Mutating a minibinder against general stress protein 26

The target was general stress protein 26 from Cohnella. Its binding site spanned several strands, an exposed loop with hydrophobic side chains, and a pocket bordered by helices.

Target sequence: MSDLEKKLTETIGKYKFGAFATVHDGQPSLRYMRVFNDGLTILLATHRDTHKVDELKANPKASLLLGLEGRIWPGEIVEVQGEVAISTDEELKSEVWKGYFEKWLDGPQDPDYVILKLAPTLILYTEKDGEQQTWRPS

Starting minibinder, 92 residues: GTLTVTFEVLSEEDAELVLRVVASVAGQILDEDFEFELEVTIVIKDSEKARELQRKLFSGYRKYKAAGDDEEKKRAAALEMRQAVLDYVRSN

This is the structural model for those sequences.
Amino acid sequence: MSDLEKKLTETIGKYKFGAFATVHDGQPSLRYMRVFNDGLTILLATHRDTHKVDELKANPKASLLLGLEGRIWPGEIVEVQGEVAISTDEELKSEVWKGYFEKWLDGPQDPDYVILKLAPTLILYTEKDGEQQTWRPS
Amino acid sequence: GTLTVTFEVLSEEDAELVLRVVASVAGQILDEDFEFELEVTIVIKDSEKARELQRKLFSGYRKYKAAGDDEEKKRAAALEMRQAVLDYVRSN
Repeated sequence: MSDLEKKLTETIGKYKFGAFATVHDGQPSLRYMRVFNDGLTILLATHRDTHKVDELKANPKASLLLGLEGRIWPGEIVEVQGEVAISTDEELKSEVWKGYFEKWLDGPQDPDYVILKLAPTLILYTEKDGEQQTWRPS
Repeated sequence: GTLTVTFEVLSEEDAELVLRVVASVAGQILDEDFEFELEVTIVIKDSEKARELQRKLFSGYRKYKAAGDDEEKKRAAALEMRQAVLDYVRSN
């Protein structure tokens, strides 16, 4: 893992929520969601029967904006662009699971519980001092 | 799992500030309501809701601008702006 990848992993891991964008028929849709990460891979928990999941089946391209949490004028921003794979992997679902999900789902093994795995193709990072860095997969 | 909130605002300028403040508290809203996602819709509409939101939000914004380097006053003003948005969400 490069120094940049280590820095990005740590920076992304500081944020619990982000603005997540999907596309359907050229129309963007945006919502705020809780996020998790495993290295540079973004993980989002959701219910299978939602518009965003249908949109991602038709077009896996998505974007995520981090850094807005807790500050009206944020100092650093991370934008992640990439493609989403919809996962039902039971070990992953168990690792991501939170107790309050029981409001909507019947436990971590619920077939309606899915994980969106956003694999980055571009990460744009603006540091607190305004310095910008770009990451792309090899 | 979706919470949808429509903000009635007086102008595009008001909308920009509302969206900044919403982004800063979205996690708190999601945690308090136990939701997976928060969808926000902005409607430019001269309504009582829009006028009240503008008054509360810009009261805090003016205090924030006036605080200069006073971190305690800046923090208090930011909390006021965030509370204005949280109150709007909770009453709608």

All structures and binding effects described here were predicted by computation, not measured.

At the start, the binder's helices gathered around Ile72 and Trp73 in the target loop, with its first helix also crossing target Tyr32. The binder loop after that helix placed Phe36 in the pocket beside target Trp104, then led into a strand that met the backbone of target Tyr32. Each mutant of the binder was made from, and compared with, the best design so far.

Phe36Met/Met81Glu was predicted to be strongly deleterious. Binder Phe36 had nestled among target Ala45, Phe101, Trp104 and Leu105, while Met81, in the binder's third helix, had covered target Ile72 and Trp73. The mutant could not be placed reliably on the target. A charge beside those hydrophobic loop residues may have been costly, but either mutation could have been responsible.

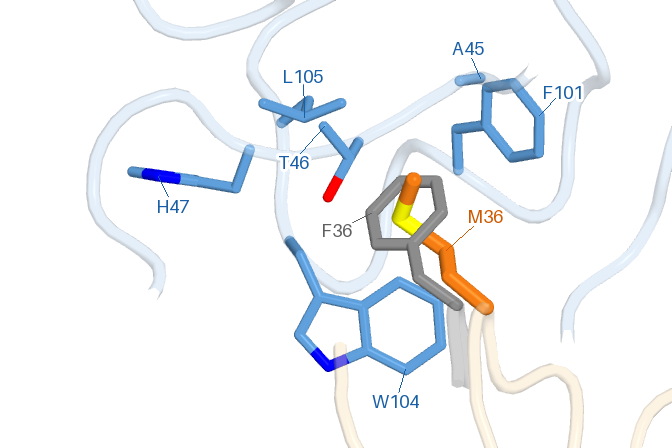
Phe36Met, with the old side chain in gray, the new one in orange, and target residues including Phe101 and Trp104 in blue. Here and below, any dashes link polar atoms that lie close in one sampled model; only those that persist from model to model count as bonds in the text.

With Arg20Lys/Tyr61Leu, computed binding went down. Arg20, in the binder's first helix, had lain against target Ile72 and Trp73 and hydrogen-bonded to the Ile72 backbone, whereas lysine only grazed them. Leu61, in the binder's second helix, still met target Trp73. Positive charge alone may not replace arginine's reach, although the two mutations were not separated.

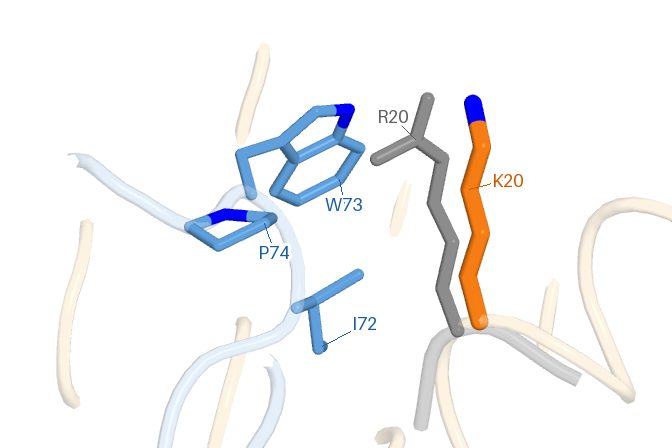
Arg20Lys beside target Ile72, Trp73 and Pro74.

Glu35Trp/Glu37Tyr was much less likely to bind, by the model. Binder Glu35 had touched target Trp104, and Glu37, in the binder's second strand, had formed salt bridges with target Arg31 and Lys52. No dependable bound structure emerged, but a neutral tyrosine could not have preserved those charge pairs.

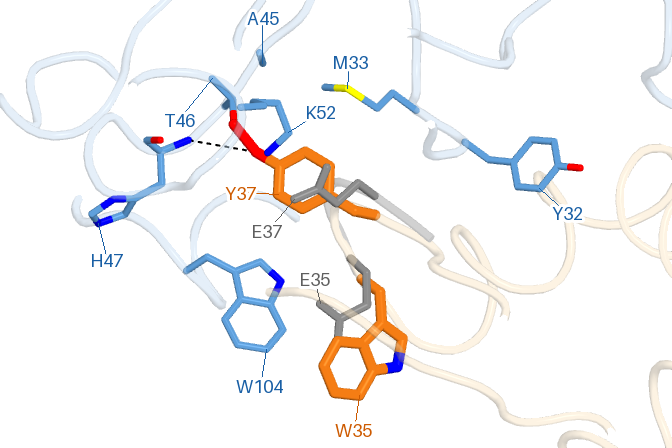
Glu35Trp/Glu37Tyr with target Tyr32, Lys52 and Trp104.

Predicted affinity fell with Leu17Phe/Phe36Tyr. In the binder's first helix, Phe17 made fuller contact with target Trp73 than leucine had. Binder Tyr36 hydrogen-bonded to the backbones of target Arg34 and His47 but left Ala45, Phe101 and Leu105, and binder Glu37 lost its salt bridge to target Arg31. The new contacts apparently did not repay the losses.

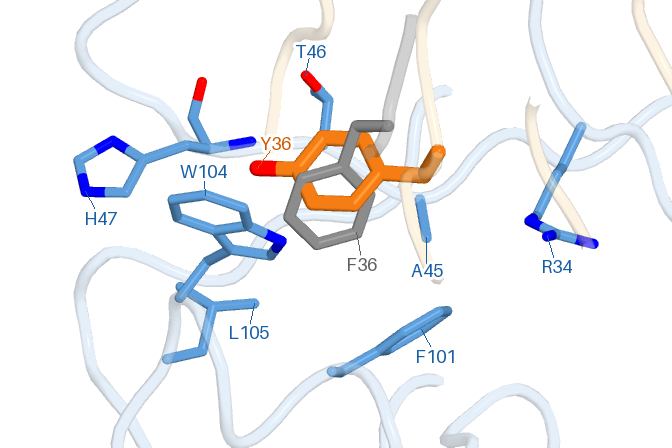
Phe36Tyr among target Arg34, His47, Phe101 and Trp104.

Arg20Ala gave weaker predicted binding, and its position on the target was uncertain. Alanine lacks both arginine's long side chain and its hydrogen-bonding tip, so a looser hold on target Ile72 and Trp73 was the likely cause.

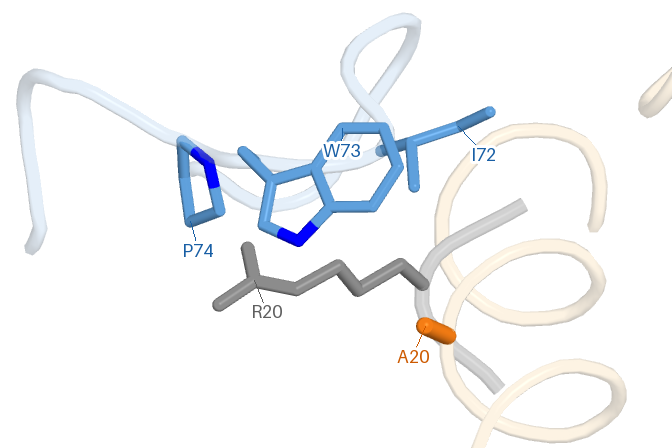
Arg20Ala near target Ile72, Trp73 and Pro74.

Tyr64Ile, in the binder's second helix, was predicted to be deleterious. Both side chains rested against target Trp73, and the mutant even gained contacts elsewhere, with target Tyr32 and Met33. The contacts did not explain the result.

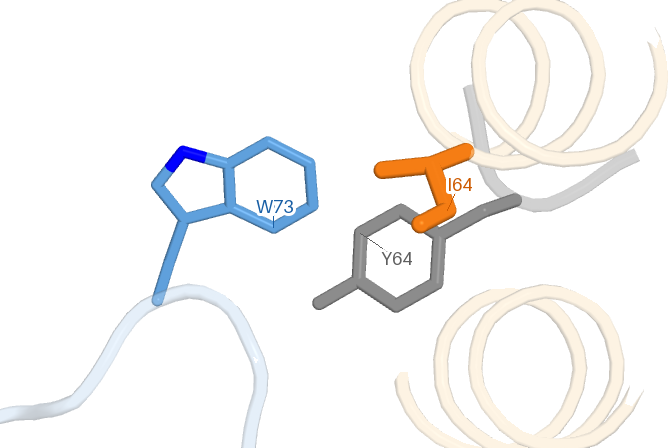
Tyr64Ile next to target Trp73.

With Phe36Glu, predicted affinity rose. The glutamate gave up the ring's contacts with target Ala45, Phe101 and Leu105 but stayed against Trp104. It hydrogen-bonded to target Thr46 and the His47 backbone and formed a salt bridge with Lys52, while binder Asp33 gained one with target Lys103. The pocket thus had a polar side, which a carboxylate seemed well suited to use. This mutation was carried forward.

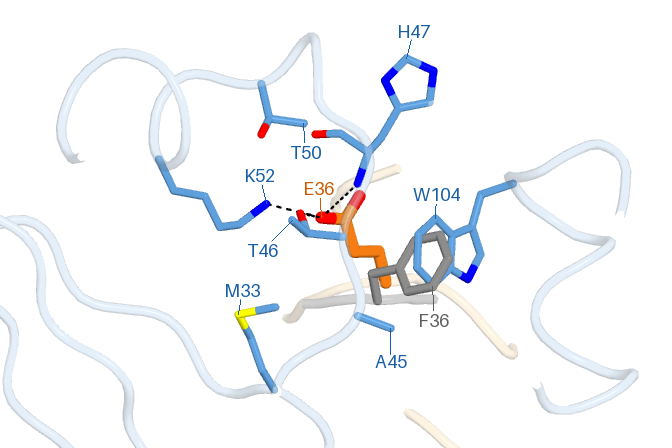
Phe36Glu among target Thr46, His47, Lys52 and Trp104.

Computed binding dropped sharply with Ala23Leu/Glu36Val. In the binder's first helix, Leu23 touched target Tyr32 and Leu68, as alanine had. Binder Val36 reached the pocket's aromatic residues but surrendered the polar bonds to target Thr46, His47 and Lys52, and binder Leu30 came away from target Tyr32 and Met33. Losing the carboxylate probably mattered, though crowding by the new leucine may also have contributed.

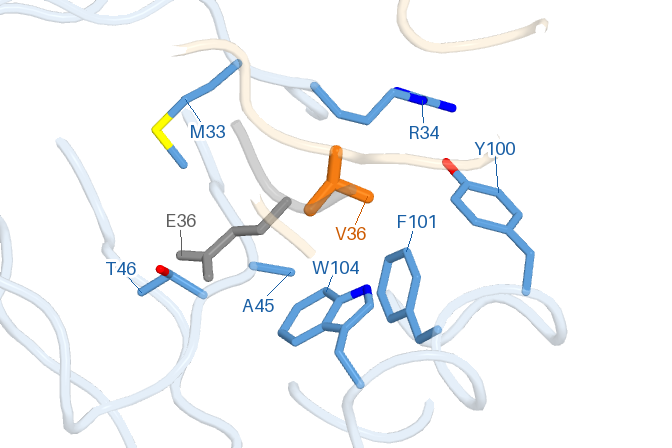
Glu36Val with target Arg34, Tyr100, Phe101 and Trp104.

Met81Phe made predicted binding much weaker. The ring met target Ile72 and Trp73 as methionine had, yet distant contacts vanished, including binder Asp33's salt bridge to target Lys103 and binder Glu36's bond to target His47. A rigid ring replacing a flexible chain may have shifted how the whole binder sat.

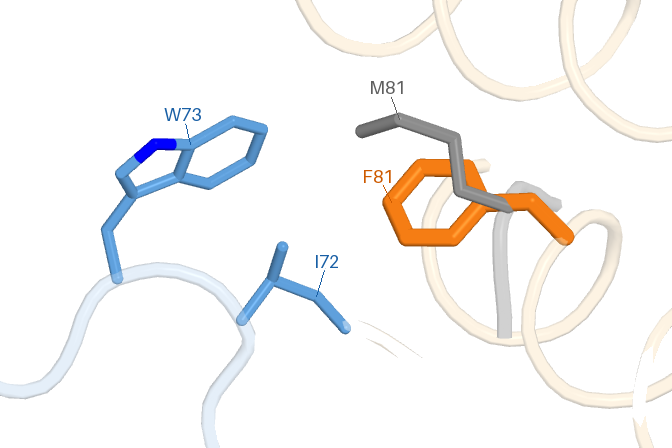
Met81Phe beside target Ile72 and Trp73.

Phe34Gly/Arg82Gln was predicted to be beneficial. In the binder loop, Phe34 had leaned on target Tyr100 and Lys103, which glycine only brushed. In the binder's third helix, Gln82 kept arginine's hydrogen bond to the target Gly70 backbone and its contact with Ile72. No new contact accounted for the gain. Glycine may have relaxed the loop, or glutamine may have eased repulsion near target Arg71. Both mutations were kept.

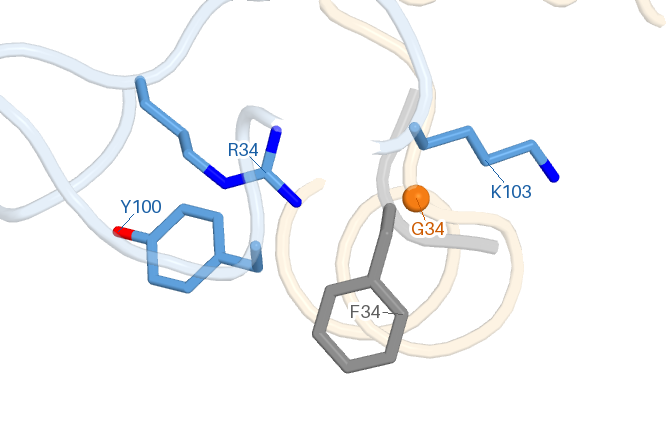
Phe34Gly near target Arg34, Tyr100 and Lys103.

For Arg20Leu/Leu38Arg, predicted affinity fell steeply, and no trustworthy complex was obtained. Binder Arg20 had lain along target Ile72 and Trp73, while Leu38, in the binder's second strand, had met target Tyr32 through both backbone and side chain. The mutant may therefore have disturbed two separate anchors at once.

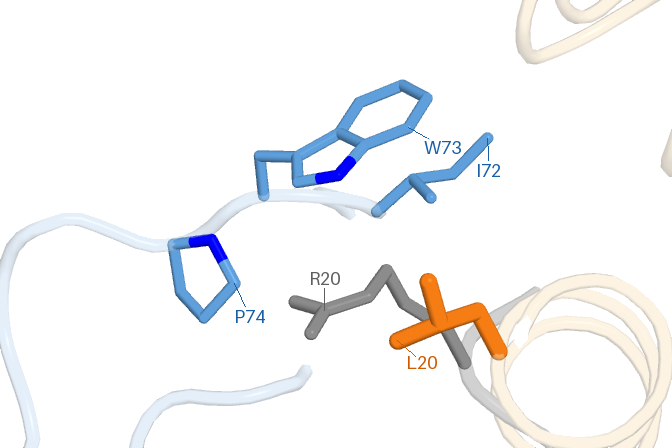
Arg20Leu, laid onto the earlier design's pose, with target Ile72, Trp73 and Pro74.

Ser24Gln/Glu35Trp was far less likely to bind, by the model. Ser24, in the binder's first helix, had shared a backbone hydrogen bond with target Gly70; glutamine bonded instead to the backbones of target Leu68 and Arg71. Binder Trp35 lost glutamate's contacts with target Arg34 and Lys103 and scarcely reached Trp104. Added bulk at either position may have spoiled a close fit.

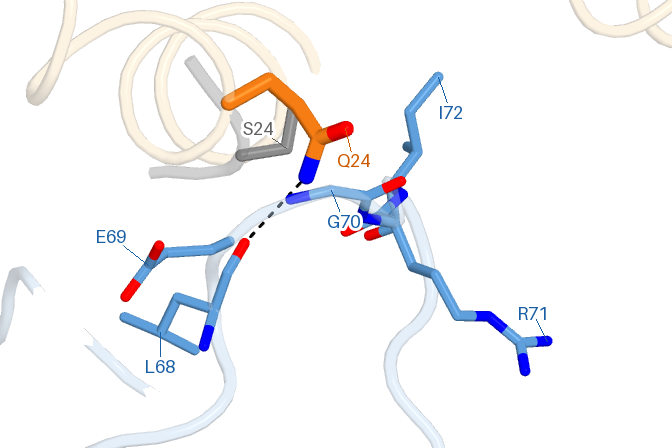
Ser24Gln beside target Leu68, Gly70, Arg71 and Ile72.

Ser24Phe/Ala78Val was predicted to be highly deleterious. Val78, in the binder's third helix, made fuller contact with target Ile72 than alanine had. However, binder Phe24 lost the backbone bond to target Gly70, and binder Gln82 lost its hold on target Gly70 and Ile72. Both larger replacements for serine had now broken the same bond, suggesting limited room, though neither was tested alone.

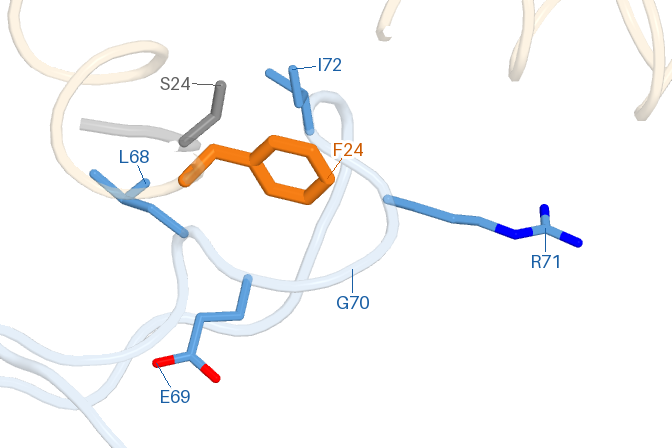
Ser24Phe with target Leu68, Gly70, Arg71 and Ile72.

Computed binding went up with Leu19Glu/Ala78Glu. Position 19, in the binder's first helix, remained only marginally in contact with target Tyr32. Binder Glu78 reached much farther than alanine, lying against target Arg71 and Ile72, forming a salt bridge with the former and hydrogen-bonding to the backbone of the latter. Binder Arg75 also gained a bond to the target Gly70 backbone. These contacts pointed to Ala78Glu without isolating its effect, and both mutations joined the best design so far.

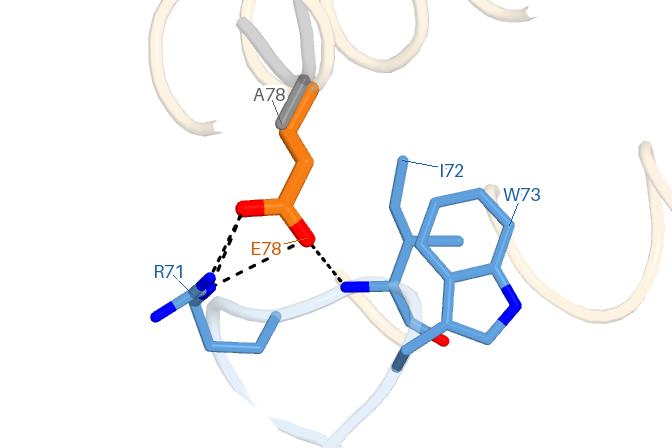
Ala78Glu next to target Arg71, Ile72 and Trp73.

With Ala26Tyr/Tyr64Ile, predicted binding was far weaker. Ala26, in the binder's first helix, had sat against target Tyr32, and tyrosine extended to target Phe17, Gly18 and Leu68 as well. Binder Ile64 still touched target Trp73, but binder Arg20 lost its bond to target Ile72, and binder Ala23 left target Tyr32. The new ring may have wedged the helix away, although Tyr64Ile had already been unfavorable alone.

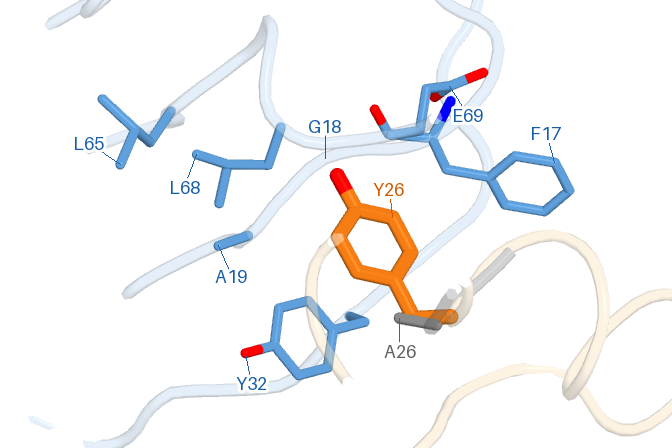
Ala26Tyr among target Phe17, Gly18, Tyr32 and Leu68.

Ala26Gln lowered predicted affinity greatly. The glutamine kept contact with target Tyr32 and added a backbone hydrogen bond with target Glu69, while binder Glu36 lost its bond to target His47. As with tyrosine, a larger residue seemed to buy local contacts at the expense of the overall fit.

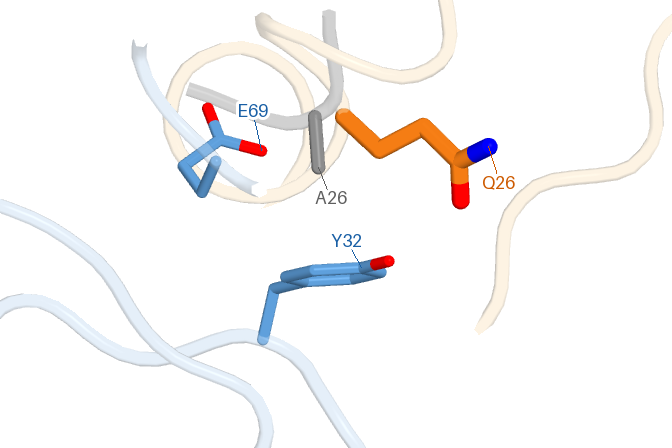
Ala26Gln near target Tyr32 and Glu69.

Glu36Met was predicted to be deleterious. Methionine settled against target Ala45, Thr46, Phe101 and Trp104 but lacked glutamate's hydrogen bonds and its salt bridge with target Lys52. Neighboring binder Glu35 also lost contact with target Arg34 and Lys103. Hydrophobic filling again appeared to be worth less than engaging the pocket's polar side.

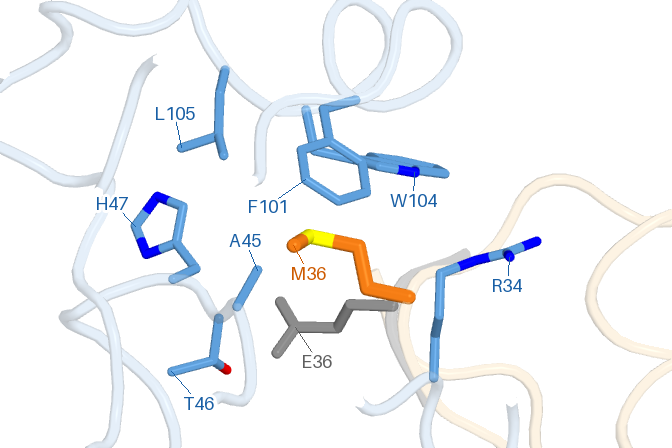
Glu36Met among target Ala45, Thr46, Phe101 and Trp104.

The best design overall carried Leu19Glu/Phe34Gly/Phe36Glu/Ala78Glu/Arg82Gln. Its predicted binding was much stronger than that of the start, and its interface was modelled with confidence.

Final sequence: GTLTVTFEVLSEEDAELVERVVASVAGQILDEDGEEELEVTIVIKDSEKARELQRKLFSGYRKYKAAGDDEEKKRAAELEMQQAVLDYVRSN

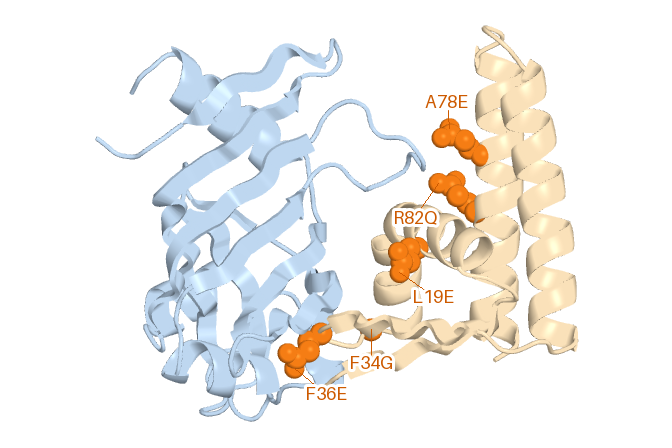
The whole final complex, with the target in pale blue, the binder in pale orange and the side chains that differ from the start as orange spheres.

For this target, the predictions favored glutamate at binder position 36, where it could engage target Thr46, His47 and Lys52, over phenylalanine or methionine. Other acidic binder residues faced basic partners: Asp31, Asp33, Glu37 and Glu78 paired with target Arg34, Lys103, Lys52 and Arg71, respectively. Around target Ile72 and Trp73, the preferred binder side chains were a long arginine at 20, an aromatic tyrosine at 64 and a flexible methionine at 81. Binder Leu38 held the strand against target Tyr32. Binder Gly34 with Gln82, and Glu19 with Glu78, were supported only as pairs.

Where the binder's first helix ran close to the target, the predictions favored small residues: alanine at 26 and, less certainly, alanine at 23 and serine at 24. They argued against adding bulk at those positions, placing a rigid ring at 81, or trading salt-bridging glutamates for hydrophobic side chains, even when the replacement made new contacts of its own.